# Side-chain replacements in an antibody Fv designed against a carboxymuconolactone decarboxylase

The target is a carboxymuconolactone decarboxylase from Streptomyces.

Target sequence: MDDNDWQRAARAVRAEVIGDDGGRTAPPGDPVPREYQDYLTAMAWGVWARGGPLSNRDRSLLVLAMTAANGRMDEFRIHLRASVNAGVTDDEVNELLYQITAYCGAPAGTAARSAIREVRAAREGA

Starting Fv, numbered sequentially along each chain: VH: QVQLQQSGPGLVKPSGTLSLTCAVSGASITSIVRWSWVRQSPGRGLEWIGGINHLLNTYYSPSLKSRVTMSVDQPKNQFSLHLTSVTAADTAVYYCARDFGGLLYWGQGTLVTVSS VL: DIQLTQSPSSLSVSVGDRVTITCRASQAITNGLAWYQQKPGKAPKLLLYAASYLESGVPSRFSGSGSGTDFTLTISSLQPEDFATYYCQHGLDRLFFGGGTKVEIK

Predicted starting complex, target first:
């Protein structure tokens, strides 16, 4: 089986949501093997490709909540930029900020608010 | 290897119901994919109709939603399309497809003509 | 809804020619774009996905590029088996197709 159905679907979904090359290009100067990049793409995006009762919008909001809760703010910013491609509106992100603050505390809420300000400013100044 | 074999009548009268079945071999119909239908007509090109996934969630094109239903027959390893109230505009080649991540792997196609 | 406009709608070419087909989206989209090849009397077959990934078994003379609103499929040196109609596709929950580009022998 030359193909990994999951790998192809994960690459397609990643390209759709992130808007990048589907994980084809590794980060600049990346010391890890190419196989890890493929594994990461399949793991992170295969769950989106699986489908189910959660829409891509729902999944995007969940990733934002989980990354904020764990303090993974680089990933939060990446997924915040991508959220428009998944169908998340700015008003929905504003509402999510309340959910993060209520359940993860003011420090997590403040970090998310700062990231929202940065991402929106970059989008509007571009 | 997964194969899709379509069946169903090629002629349907106006106002009738178009019904097509797609038999799946080489995989279970309960595979974690979406089973989709796409049609192709000379004037309209390719048009996605909808799909049904492994959890039986249905996805329908908004323009056809009021006339379309899809179902799975798990014992027969088949899925089906029903389109009601057909007109000449519904004349097309209908394809079933295995749909994973939006990537389609197509059946052979069935020409359905809507004519009196 | 997103409209995908392919150009040209048809083109006449010779074996060995470099062929470029474009797919333009009515608004900016992501790189979630696939290309299909359809030969007469046959179902479409996946060629490329994620704008630039080749499907398994697809010859390296096929390539894809583009972003935003403009995407291209290129055949670097057309072969006799490449005469077909080519379609672009975008979307996940709902799928959208281009109008097709027919590649004919001159």

All structures and binding outcomes here are computed predictions, not experimental measurements.

## 1. VH I32E

This replacement in CDR-H1 improves predicted binding over the starting design. VH Ile32 lies against the target's Trp6 and Arg50. Glutamate gives up the tryptophan contact but stays against Arg50 and forms a salt bridge with it, so pairing that charge appears to be worth more than the lost hydrophobic contact. The mutant becomes the template, the design on which further replacements are built and judged.

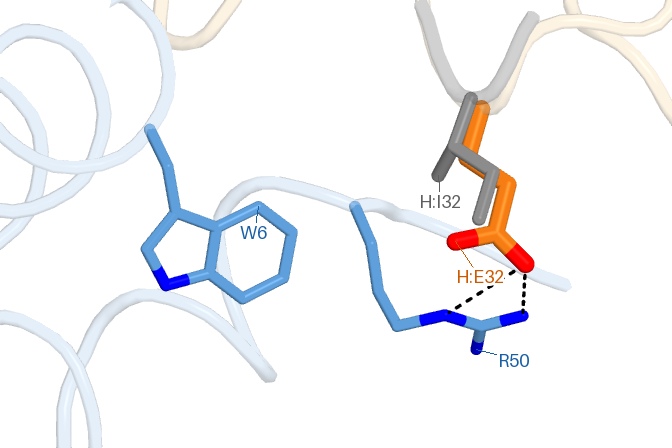
VH I32E beside target Trp6 and Arg50, with the old side chain in gray, the new one in orange and target residues in blue. Dashes in these pictures mark polar contacts in a single prediction; the text counts only contacts that most of the models share.

## 2. VL D93E

Lengthening this CDR-L3 acid leaves predicted binding essentially unchanged. VL Asp93 only grazes target Asn56, whereas glutamate reaches its backbone with a hydrogen bond. An added bond need not bring a net benefit, perhaps because a longer side chain costs more to hold still. The template keeps aspartate.

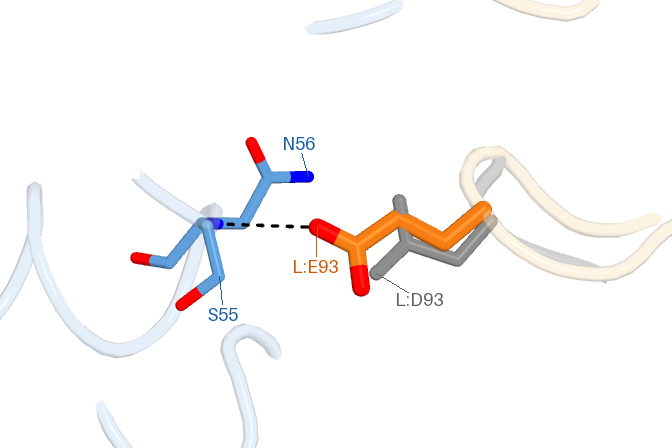
VL D93E with target Ser55 and Asn56.

## 3. VL Y53W, E55Y and L92T

Together, these replacements give a predicted gain. In CDR-L2, VL Trp53 preserves the tyrosine's contacts, resting on target Arg11 and Arg24 and hydrogen bonding to the Asp21 backbone. VL Tyr55 stays against target Arg8 without the glutamate's salt bridge. Aromatic rings are good general partners for arginine's flat, charged end.

In CDR-L3, VL Thr92 keeps the leucine's contacts with target Val13 and Glu16 while adding hydrogen bonds to Glu16 and Asn56. Elsewhere, VH Asn57 meets target Pro53, and VH Tyr105 and VL His90 lose hydrogen bonds. No single replacement can be credited, and all three enter the template.

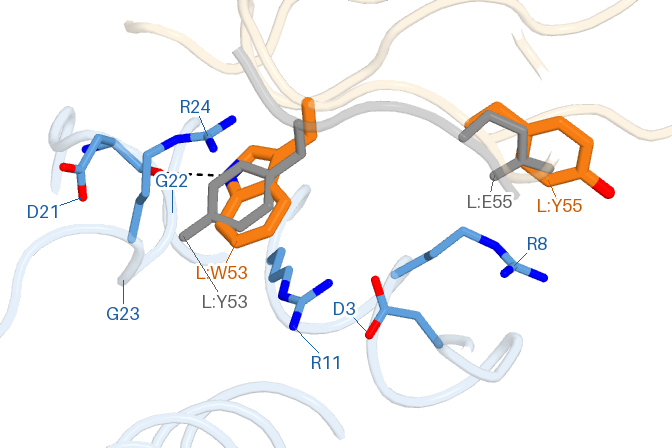
VL Y53W and E55Y among target residues including Arg8, Arg11, Asp21 and Arg24.

## 4. VH D99T

The mutant scores above the template. Neither aspartate nor threonine at this CDR-H3 position touches the target consistently, so the effect is probably indirect, perhaps through loop shape or the removal of a charge. VH Glu32 gains a backbone hydrogen bond with target Gly51, VH Arg34 settles against the same glycine, and VH Tyr105 recovers its bond to target Arg8. VL Thr92 slips off target Val13. The replacement is carried forward.

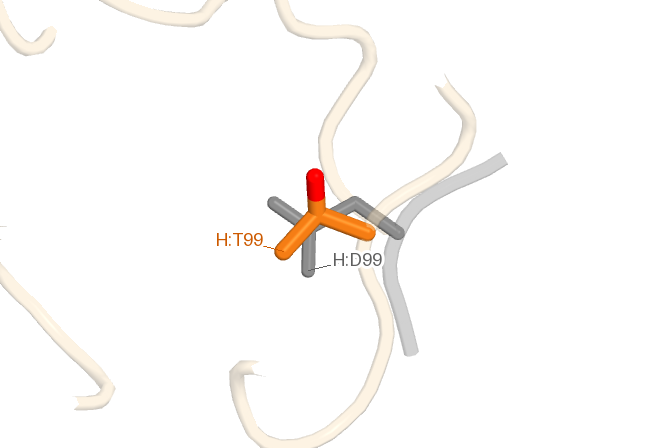
VH D99T, with no target residue near enough to be drawn.

## 5. VL Y49H

Histidine at this framework position ranks worse. VL Tyr49 lies against target Asp3, Arg8 and Arg11 and hydrogen bonds to Asp3 and Arg11. The smaller ring still touches both arginines but loses Asp3 and both bonds, suggesting that tyrosine's reach and hydroxyl matter. Tyrosine stays.

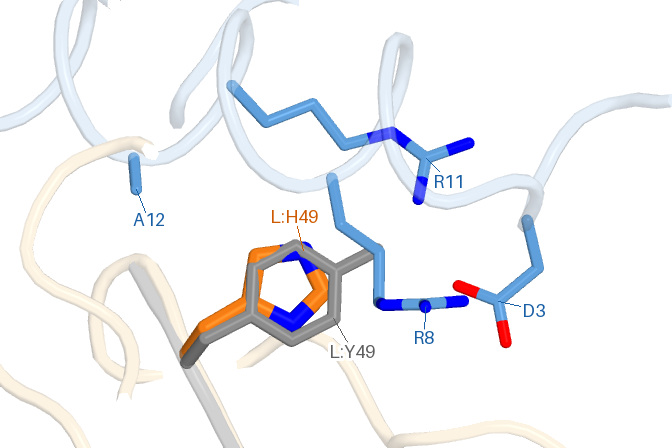
VL Y49H with target Asp3, Arg8, Arg11 and Ala12.

## 6. VH L55I

This CDR-H2 mutant scores level with the template. VH Leu55 only brushes target Pro53, and isoleucine sits more fully against it. That small hydrophobic contact seems to count for little, and leucine is retained.

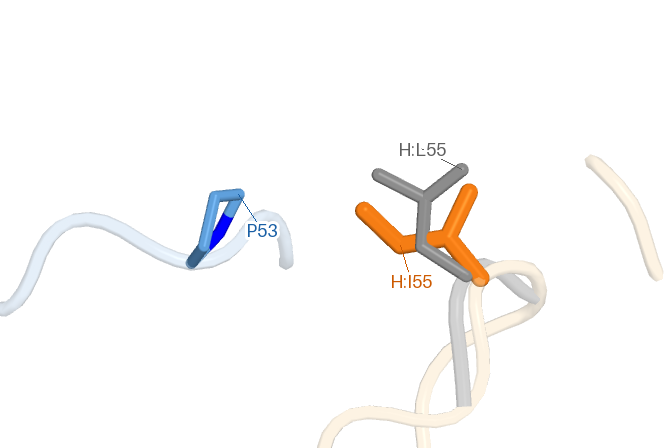
VH L55I next to target Pro53.

## 7. VH N57I, F100D and Y105W

The combination brings a large predicted loss. The mutant cannot be placed reliably on the target, so only the template's contacts can be read. There, VH Asn57 touches target Pro53, VH Tyr105 hydrogen bonds to target Arg8, and VH Phe100 nestles among target Asp5, Trp6, Ala9 and Ala49. Putting an acid into that largely nonpolar site, beside Asp5, is a plausible cause, but the other replacements may contribute. None is kept.

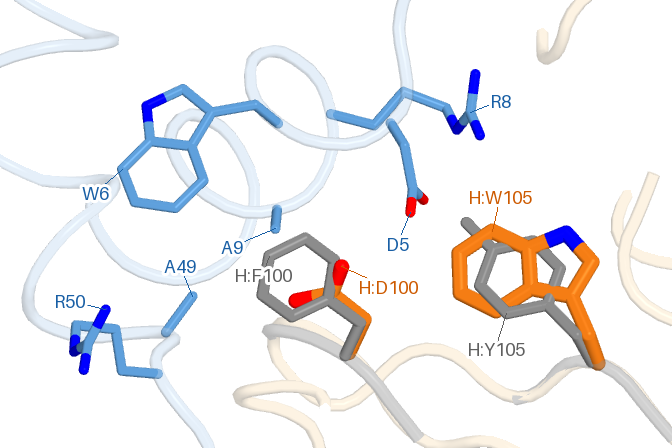
VH F100D and Y105W overlaid on the template's pose, with target Asp5, Trp6, Arg8, Ala9 and Ala49.

## 8. VH L55G

Predicted binding is about the same with this side chain removed. Glycine loses the leucine's faint contact with target Pro53, while nearby VH Asn53 comes to rest against target Gly51. Since isoleucine is also neutral, VH position 55 appears to carry little of the interface. The template is unchanged.

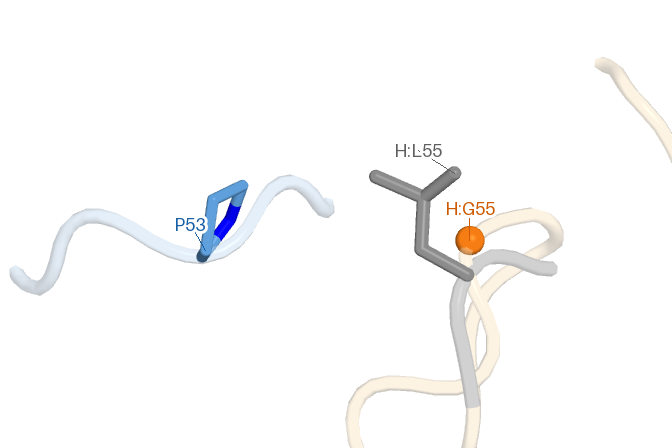
VH L55G next to target Pro53.

## 9. VH R34M, Y59H and Y105D

This triple mutant scores below the template. VH Met34 touches target Gly51 as the arginine does. However, VH His59 loses the tyrosine's hydrogen bond to the target's Gly52 backbone, and VH Asp105 loses the bond to target Arg8 without forming a salt bridge. Both shorter side chains probably fall short of their partners. VL also loses contacts with target Asp3 and Asp20. The cost cannot be assigned to one replacement, and all are dropped.

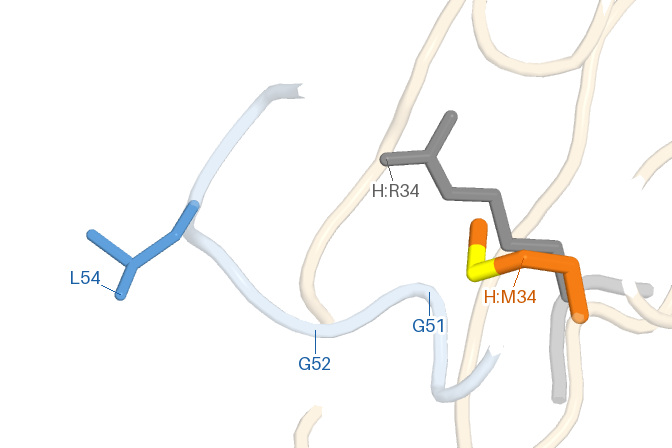
VH R34M with target Gly51, Gly52 and Leu54.

## 10. VH F100Y

Adding a hydroxyl to this CDR-H3 ring yields neither a predicted gain nor a loss. Tyrosine keeps all the phenylalanine's contacts with target Asp5, Trp6, Ala9 and Ala49, and VH Arg34 picks up a hydrogen bond to the target's Gly52 backbone. The shared ring seems to do the work. Phenylalanine remains.

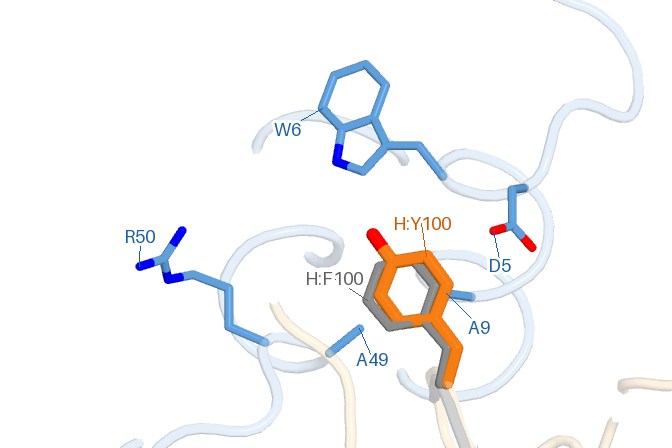
VH F100Y among target Asp5, Trp6, Ala9, Ala49 and Arg50.

## 11. VL G91P

Proline in CDR-L3 reduces predicted binding. VL Gly91 skims target Glu16, while proline makes no lasting contact. VL Thr30 and His90 gain hydrogen bonds to Glu16, but VL Thr92 no longer rests against it, and VL contacts with target Asp3 and Asp20 loosen. Proline's rigid backbone may reshape the loop and shift the chain. Glycine is kept.

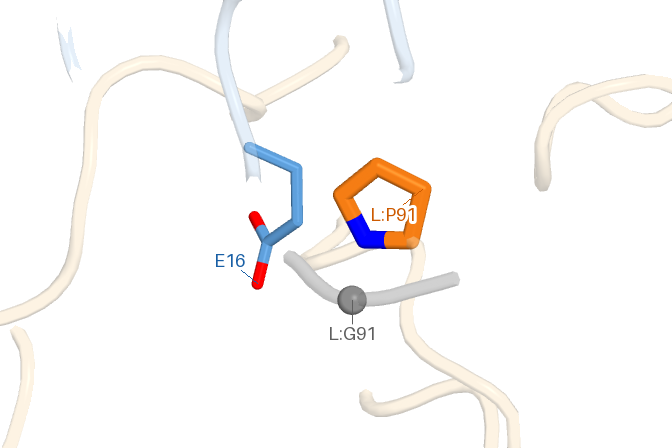
VL G91P beside target Glu16.

## 12. VH N53L

The leucine mutant ranks worse than the template. VH Asn53, in CDR-H2, hydrogen bonds to the backbone of target Gly51. Leucine instead presses against Gly51 and Gly52, and VH Glu32 and Arg34 both lose their hold on Gly51. A bulkier nonpolar group may push this target loop away from its other partners. Asparagine stays.

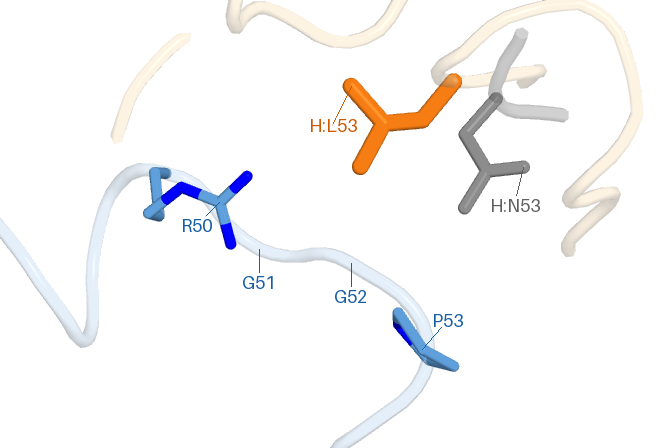
VH N53L against the target loop from Arg50 to Pro53.

## 13. VL G32Y

Predicted binding falls sharply with this CDR-L1 replacement. VL Gly32 lies just at the surface of target Ala15 and Glu16. Tyrosine makes fuller contact, with Ala12 and Glu16, but VL Ser56 parts from target Asp3 and VL Asp93 from target Ser55. The ring probably acts as a wedge where the target helix comes close. It is not adopted.

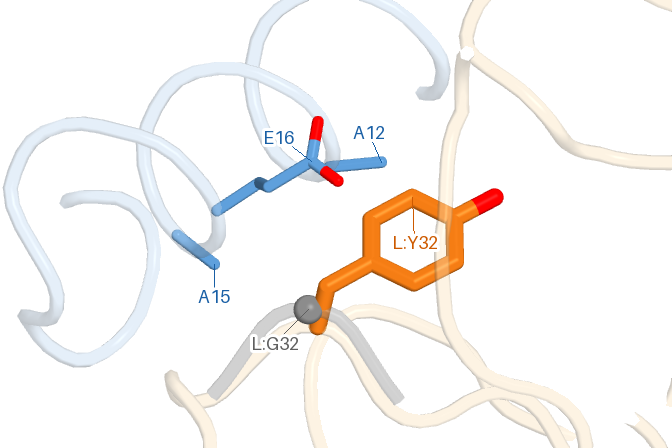
VL G32Y facing target Ala12, Ala15 and Glu16.

## 14. VL Y49K

Lysine scores far below the template. No dependable bound arrangement emerges, so its contacts are unknown. It removes the ring and hydroxyl that engage target Asp3, Arg8 and Arg11, and would put a positive charge near both arginines. That could explain why it fares worse than histidine, which keeps a ring. VL Tyr49 stays.

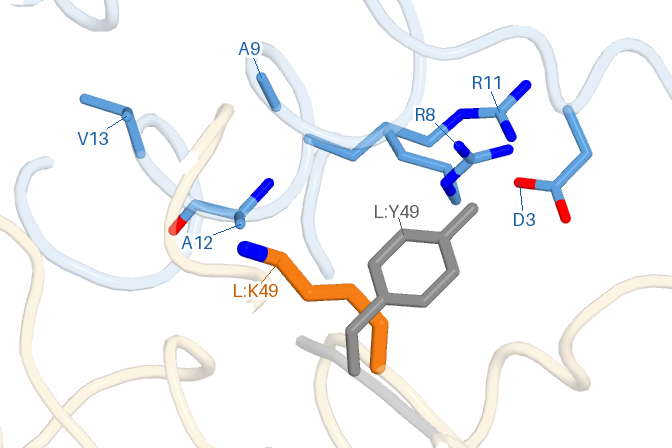
VL Y49K overlaid on the template's pose, with target residues including Asp3, Arg8 and Arg11.

## 15. VH E32R, VH Y59N and VL Y55E

A large predicted loss follows these replacements. VH Arg32 turns the salt bridge with target Arg50 into a meeting of like charges, and VH Asn59 loses the bond to the target's Gly52 backbone. VL Glu55 restores the original salt bridge with target Arg8, but that does not rescue the mutant. VH contacts with target Gly51 also disappear. Repulsion at Arg50 would fit the first mutant's result, though it is not isolated here. The template stands.

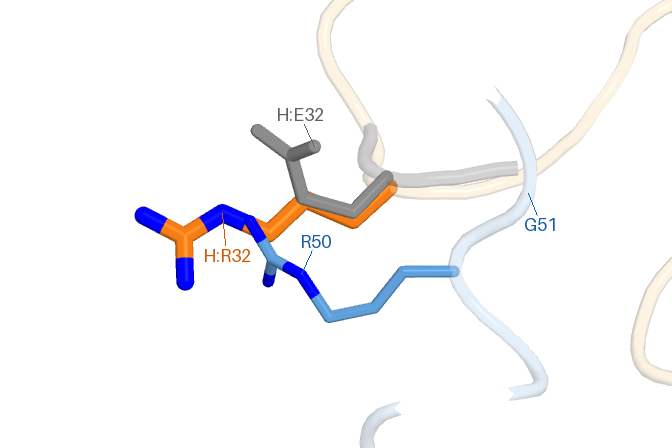
VH E32R with target Arg50 and Gly51.

## 16. VH L103Q, VL W53H and VL T92I

This mutant ranks far worse. In CDR-H3, VH Gln103 gains a hydrogen bond to target Arg8 but gives up the leucine's contact with Ala12. VL His53 keeps target Asp21 and Arg24 but no longer covers Arg11. VL Ile92 regains target Val13 and loses the bond to Asn56. New hydrogen bonds elsewhere do not compensate. Lost packing against the target helix may matter, but the effects cannot be separated, and none of the replacements is retained.

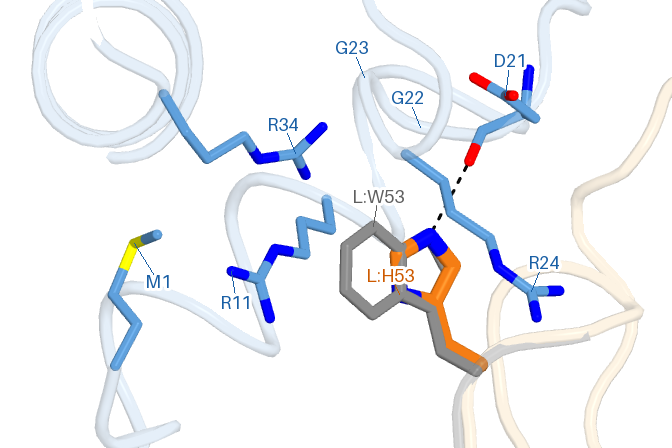
VL W53H with target residues including Arg11, Asp21 and Arg24.

## 17. VH N53T

Threonine leaves predicted binding much as it is. Like leucine, it trades the hydrogen bond to target Gly51 for simple contact, yet VH Glu32 and Arg34 keep their hold on that glycine. The bond itself therefore seems dispensable, and leucine's bulk or nonpolar character better explains its predicted loss. The template keeps asparagine.

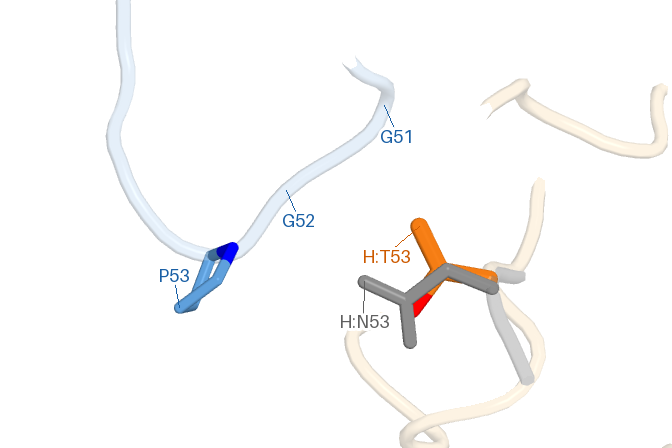
VH N53T with target Gly51, Gly52 and Pro53.

## The final design and what the target favors

Mutant 4 is the best overall, with predicted binding far above the starting design and a confidently modelled interface. It carries VH I32E and D99T with VL Y53W, E55Y and L92T.

Final Fv: VH: QVQLQQSGPGLVKPSGTLSLTCAVSGASITSEVRWSWVRQSPGRGLEWIGGINHLLNTYYSPSLKSRVTMSVDQPKNQFSLHLTSVTAADTAVYYCARTFGGLLYWGQGTLVTVSS VL: DIQLTQSPSSLSVSVGDRVTITCRASQAITNGLAWYQQKPGKAPKLLLYAASWLYSGVPSRFSGSGSGTDFTLTISSLQPEDFATYYCQHGTDRLFFGGGTKVEIK

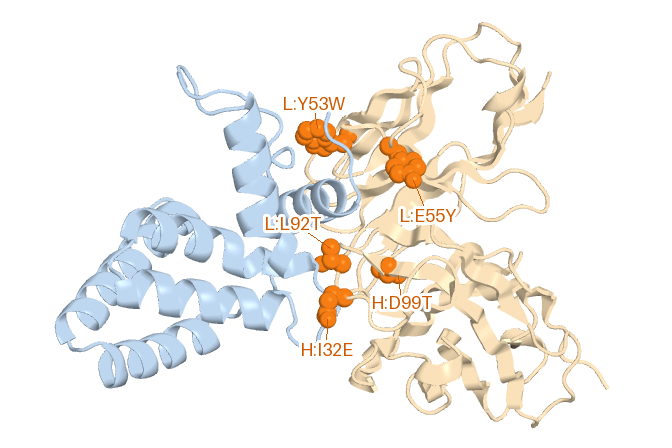
The final complex, with the target in pale blue, the Fv in pale orange and side chains that differ from the start as orange spheres.

Along the target's N-terminal helix, the predictions favor aromatic rings: phenylalanine or tyrosine at VH 100 against Trp6 and Ala9, and tyrosine at VL 49 against Arg8 and Arg11. VL Trp53, Tyr55 and Thr92 are supported as a group. VH Arg98, paired with target Asp5, and VL Thr30, against target Glu16, also contribute contacts but remain untested.

At the target's Arg50 to Pro53 loop, the predictions favor glutamate at VH 32 and a small polar residue at VH 53, while VH 55 is tolerant. Away from direct contact, threonine is preferred to aspartate at VH 99.

The predictions argue against bulk at VL Gly32, proline at VL Gly91, leucine at VH 53, and histidine or lysine at VL 49. With less certainty, because they appear only in combinations, they also discourage an acid at VH 100, a positive charge facing target Arg50, and shortening VH Tyr59 and Tyr105.